# Shaping a minibinder against a flavin reductase-like protein

The target, a flavin reductase like domain-containing protein from Alphaproteobacteria: MNAMAAPSIAAQVELGLRRLCKTVVVITSWHDGKRWAMTATSLSEFSKDPPSLLICVDKADSLHTPLSAGANFCINILSADQRAVSRRCDEGIRRSARFAEGRWGSGACGSPYLCDGQASFFCDYETHFEHGSHLILIGAVKEVQISGGIDPLVCLDGAYGRATRMPD

The starting binder, 84 residues long: GGNDDEDDARDAAAKKVVRKNLALLKKLLKEVKNPQLKKAARYFIRRMEYVLNKGKKVSKLSDAFFIVLNLLIALMQEEIKERQ

Here is the predicted structure of the unmutated complex.
């Protein structure tokens, strides 16, 4: 090791996490007469019975507003050909511009959903709490819409990709 | 059979942990002031009681459930300690 020594533990964790493949989602909500969206990769199953999901939301993102108010939301798994949707809903993009890419419908409760994504999970808000710079959000899944064959958009090593099934 | 007996024993052991966390969370709920922590605690209490009262397997709750539960407990304990 040269005289500059190894990177800090934090830097090493960051480098290590680039090897973690993550599915790309967009969280959407309807609140206060407006559509809201945010790209995320923090989706986790929270409970099988009743079906529930967990997601972490940066408090600096505009989506914090409807979610901290308890708005219902939809979690949309993107298809591998929907990188433009992901980029448009990323942090740093103004809320009003986030729906410029993609084909969006309105769900039964008014929540926007991505019509031609992989799957959309329509969630009722259950609870949240804040930790550090993030809001931890839990929702109960009330409806699921699934479209097409399995071909999700992934993020690996800071780049978009797709998943390839291994041969048997 | 053998595998069914092992699954039942694992679930029984997991339910002991759930009962312990449930009791702790109820105690902390009486003392914590933060409204969002109180709301989250009530949610976890309802979910743990559902599992215990309806005879559900603890495996229906994800690892993420218990990770977030432990975080919630720590945050509630920290708030209570800071007020003393």
């Amino acid at each position: 090791m040269n005289a500059m020594a190894a990177p800090s533990i934090a830097a090493q964790v960051e480098l290590g996490l680039r090897r973690l493949c993550k599915t790309v989602v967009v969280i959407t909500s309807w609140h206060d007469g407006k559509r809201w969206a945010m790209t995320a990769t923090s989706l986790s199953e929270f409970s099988k019975d009743p079906p529930s999901l967990l997601i972490c939301v940066d408090k600096a993102d505009s989506l914090h507003t409807p979610l901290s108010a308890g708005a219902n939301f939809c979690i949309n798994i993107l298809s591998a050909d929907q990188r433009a949707v992901s980029r448009r809903c990323d942090e740093g993009i103004r809320r009003s511009a986030r729906f410029a890419e993609g084909r969006w419908g309105s769900g039964a409760c008014g929540s926007p959903y991505l019509c031609d994504g992989q799957a959309s999970f329509f969630c009722d808000y259950e609870t949240h709490f804040e930790h550090g710079s993030h809001l931890i959000l839990i929702g109960a899944v009330k409806e699921v819409q699934i479209s097409g064959g399995i071909d999700p958009l992934v993020c690996l090593d800071g780049a978009y990709g797709r998943a390839t099934r291994m041969p048997d | 059979g053998g595998n069914d007996d092992e699954d039942d024993a694992r679930d029984a052991a997991a339910k002991k942990v759930v009962r312990k966390n449930l009791a702790l969370l109820k105690k902390l709920l009486k003392e914590v002031k933060n409204p969002q922590l109180k709301k989250a605690a009530r949610y976890f209490i309802r979910r743990m009681e559902y599992v215990l009262n309806k005879g559900k397997k603890v495996s229906k709750l994800s690892d993420a459930f218990f990770i977030v539960l432990n975080l919630l407990i720590a945050l509630m304990q920290e708030e209570i300690k800071e007020r003393q």

The site lies mostly on target strands, where F46, L54, F129, I136 and I138 offer a hydrophobic surface among polar residues such as E126, T127 and H131. A target loop adds K48, D49 and P50. The binder meets this site with helix 2, helix 3 and the loop between them.

All structures and binding outcomes here are computed predictions, not measurements. Mutations are always in the binder, and each mutant is built on and compared with the working design, the best one so far.

## The hydrophobic surface around target F46

F44L/F65L scores far below the starting design. Binder F44, on helix 2, rests against target F46 and I138, while binder F65 reaches the same F46 from helix 3. With both leucines, the model cannot place the binder reliably. Leucine is hydrophobic but lacks a broad, flat ring, so shape probably matters at one or both positions.

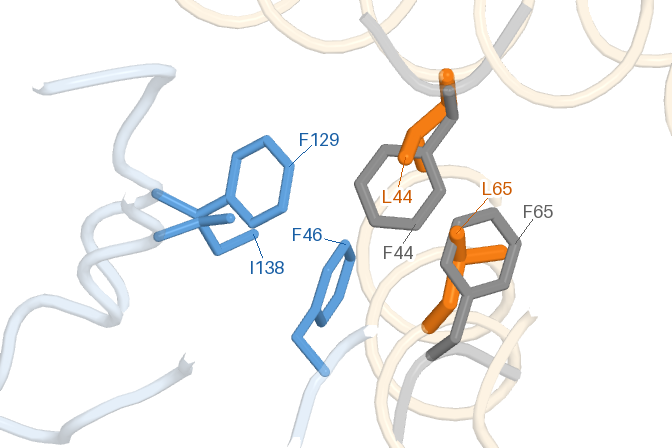
F44L/F65L beside target F46, F129 and I138, with old side chains in gray, new ones in orange and target residues in blue. Throughout, dashed lines are the polar contacts of just the one model drawn; the discussion ignores those that don't recur across predictions.

A64E/F65H also underperforms heavily in silico. Binder A64, on helix 3, only grazes target S44, E45 and F46, and the mutant has no dependable bound structure. A new acid near target E45 could be unfavorable, as could a polar ring against target F46, but the two effects cannot be separated.

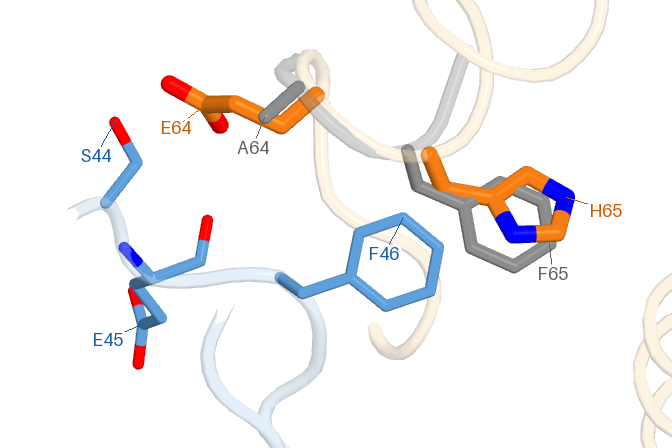
A64E/F65H with target S44, E45 and F46.

## The binder loop and its flanking helices

With K60V, predicted affinity is higher, and this mutant becomes the working design. In the binder loop, lysine lies against target K48 and D49 and forms a backbone-to-backbone hydrogen bond with K48. Valine keeps that bond and the D49 contact. The gain may come from removing a positive charge beside target K48, or from a branched side chain that suits an extended backbone.

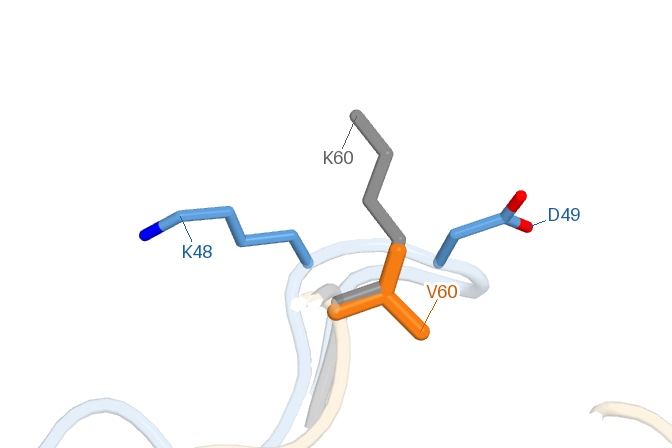
K60V with target K48 and D49.

F44A/V60L is much less likely to bind, by the model. Alanine removes the ring that covers target F46 and I138, and leucine lengthens the side chain beside target D49. No trustworthy complex emerges. Losing binder F44 is a plausible cause, although the loop mutation may share the blame.

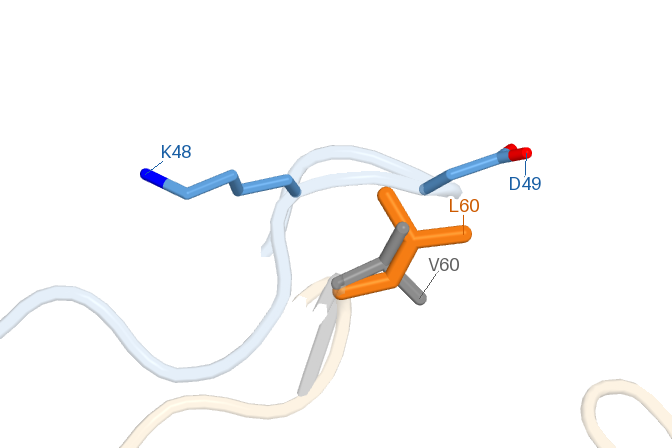
V60L with target K48 and D49.

K39N outperforms the working design in silico and is carried forward. On helix 2, the lysine leans on target Y125, whereas the shorter asparagine just brushes target T127. Meanwhile, binder Q36 gains a hydrogen bond to the backbone of target E130. Giving up a local contact may let this end of the helix settle better along the strand.

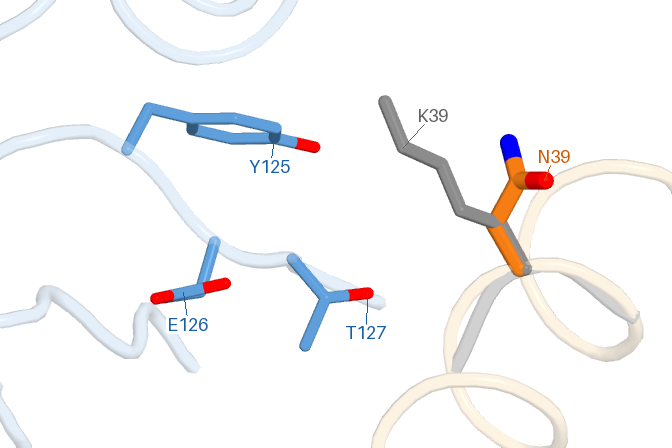
K39N with target Y125, E126 and T127.

V60W is far inferior by the score. Tryptophan preserves the backbone bond to target K48 and the contact with D49, and even adds packing against K48. These contacts do not explain the drop, though the bulky ring may be hard for the loop to accommodate.

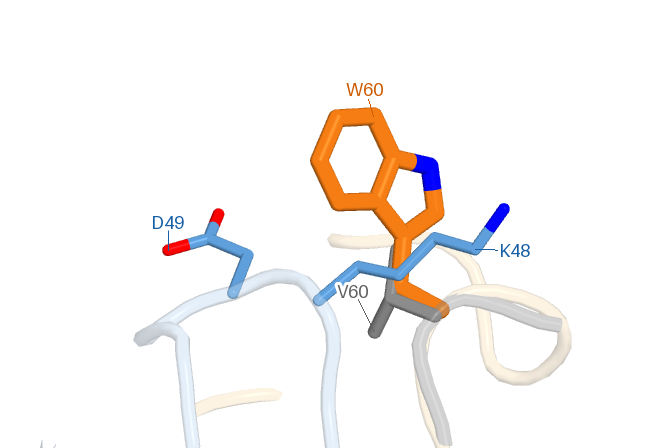
V60W with target K48 and D49.

For N39K/V60Q/A64Q, predicted affinity is much lower. Binder Q60 adds a hydrogen bond to the backbone of target D49, and binder Q64 reaches target S44 and L54. However, the restored K39 only skims the target, and binder Q36 loses its hold on target F129 and E130. Reversing the helpful K39N probably accounts for part of the loss, with the glutamines' share unknown.

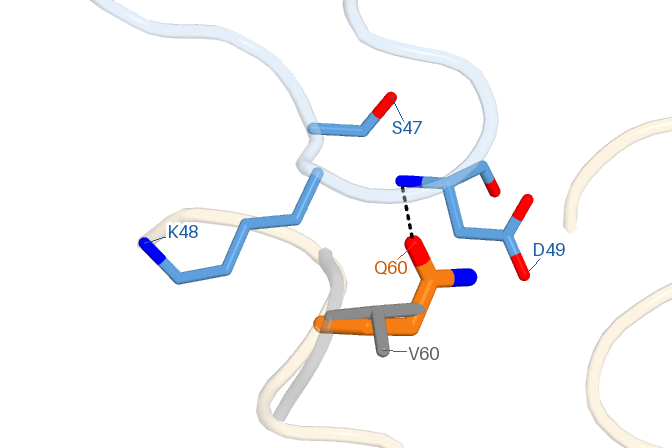
V60Q with target S47, K48 and D49.

## Along the helices

R46H/F65V/L75M scores below the working design. On helix 2, R46 has a faint contact with target E126 that histidine does not maintain. On helix 3, V65 still meets target F46 despite its smaller size, and M75 keeps target F129 but loses H131. Thinner coverage of the strands may explain the result, without singling out any one mutation.

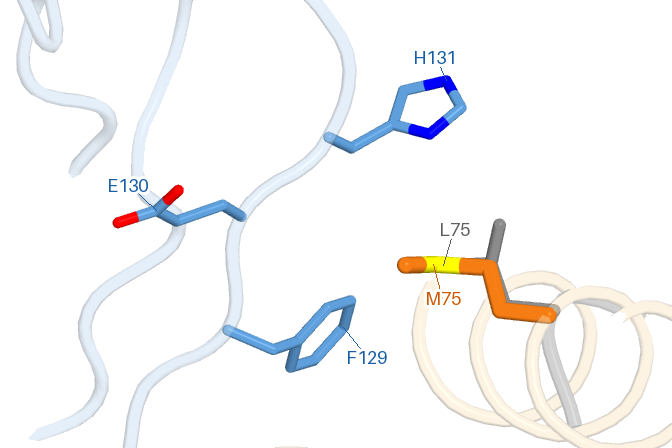
L75M with target F129, E130 and H131.

N34Q/R47Q is superior by the score and becomes the working design. Binder position 34, in a loop, has no lasting target contact with either side chain. On helix 2, R47 at this stage simply rests on target P50, which glutamine scarcely reaches. The contacts offer no clear reason for the gain, and neither mutation can be credited alone.

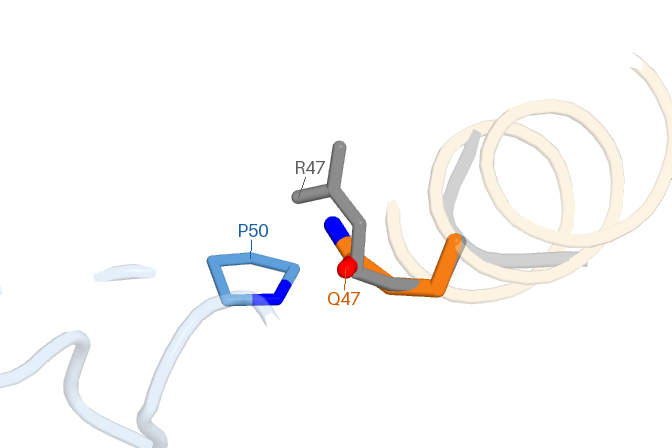
R47Q with target P50.

D4S/K27R leaves predicted affinity about the same, so the working design stays. Both positions lie on helix 1 and make no steady contact with the target before or after, which fits the neutral result.

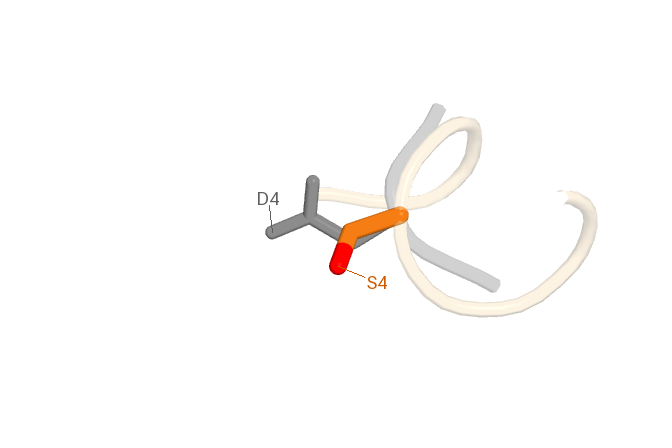
D4S, with no target residue near enough to be drawn.

Y50H/L72Y underperforms by a wide margin in silico. On helix 2, histidine keeps the tyrosine's hydrogen bond to target D49 but loses its packing against D49 and P50. On helix 3, Y72 engages target F129 more fully than leucine and bonds to the E130 backbone. Binder Y43 and F44 both trade target I138 for F129, suggesting that helix 2 shifts into a less favorable position.

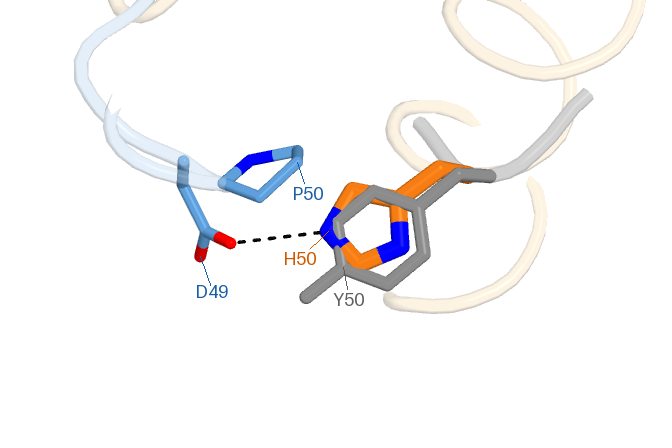
Y50H with target D49 and P50.

A64V/F65W scores level with the working design and is not kept. Valine turns alanine's glancing contact into packing against target F46, and tryptophan meets that residue as phenylalanine does. This part of helix 3 apparently tolerates extra hydrophobic bulk, at least in this pairing, without profiting from it.

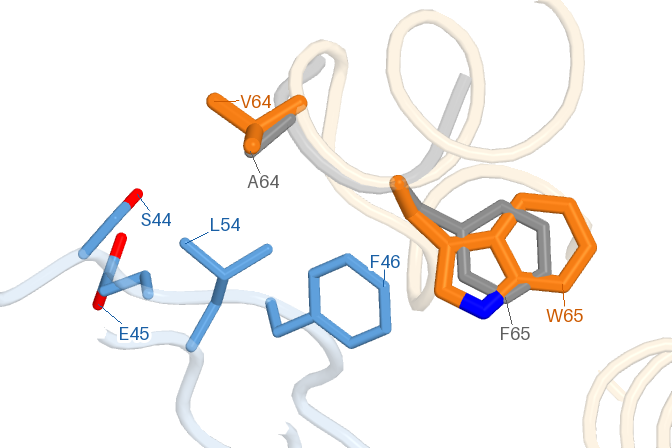
A64V/F65W with target S44, E45, F46 and L54.

## The edges near target F129 and D49

D4S/L37F/L61F is more likely to bind, by the model, and all three mutations are carried forward. On helix 2, F37 reaches target F129, where leucine has no stable contact. Binder S4 remains away from the target, and F61, like the leucine before it, only grazes target F46 and S47. Binder V68 and L75 also gain contacts with target L54 and H131, respectively. The new aromatic pairing is an attractive explanation, but L37F is not tested alone.

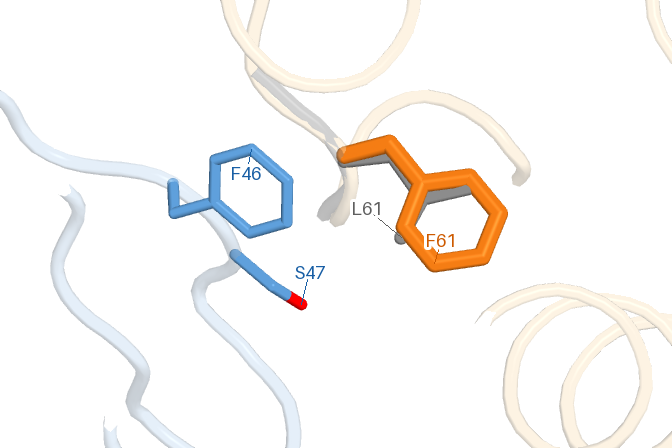
L61F with target F46 and S47.

Y50L/L75E roughly ties the working design in silico and is set aside. Leucine gives up the tyrosine's hydrogen bond and packing with target D49, while binder K56 gains contacts there. Glutamate replaces packing against target F129 and H131 with a hydrogen bond to H131. Gains and losses may balance at these edges.

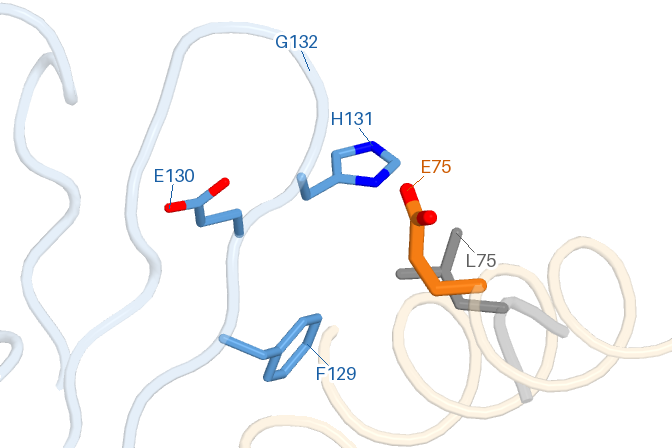
L75E with target F129, E130, H131 and G132.

With Y43H/V60I/F61D, predicted affinity is far lower. On helix 2, histidine bonds to target E126 but loses the tyrosine's contact with target F46. Binder D61 forms a salt bridge with target K48, yet binder I60 disengages, losing the backbone bond to that residue. Binder S62 likewise loses its backbone bond to target F46. The new polar contacts seem a poor exchange for backbone pairing and aromatic packing.

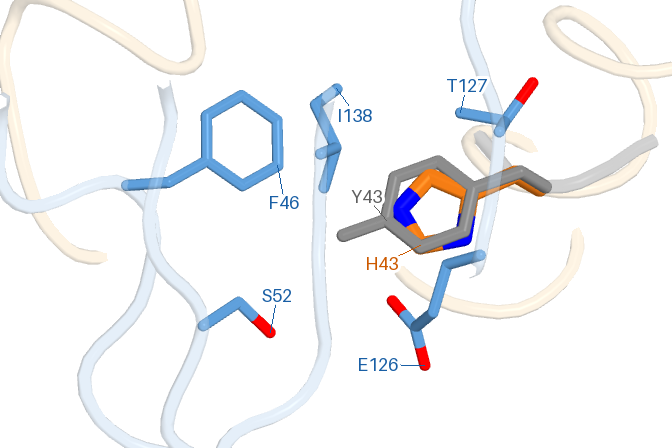
Y43H with target F46, S52, E126, T127 and I138.

## The whole interface

The best design carries D4S/N34Q/L37F/K39N/R47Q/K60V/L61F. It scores far above the start, and its interface is predicted with confidence.

Its sequence: GGNSDEDDARDAAAKKVVRKNLALLKKLLKEVKQPQFKNAARYFIRQMEYVLNKGKKVSVFSDAFFIVLNLLIALMQEEIKERQ

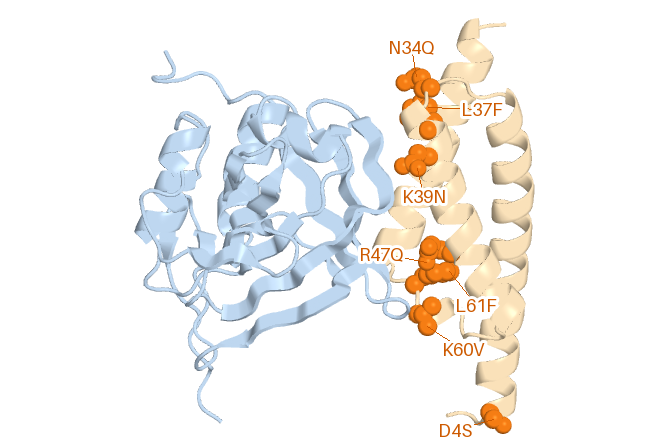
The final complex, with the target in pale blue, the binder in pale orange and side chains that differ from the start as orange spheres.

The predictions favor a binder that covers the target's strands with aromatic and aliphatic side chains. Binder Y43 and F44 lie over target F46 and I138, and binder position 65 adds phenylalanine, or tryptophan when paired with V64. Binder F37, A40, V68, L71, L72 and L75 gather around target F129.

They also favor backbone pairing from binder V60 and S62 to target K48 and F46, with compact valine the preferred side chain at 60. Polar contacts line the rim: binder Q36 to the target E130 backbone, apparently helped by asparagine at 39, binder R46 to target E126, and binder Y50 and K56 to target D49.

By the model, the things to avoid are tryptophan at binder position 60 and probably smaller or more polar replacements at 43, 44 and 65, although those appear only alongside other mutations. An added hydrogen bond or salt bridge is not expected to help when it comes at the cost of the central packing or the loop's backbone bonds.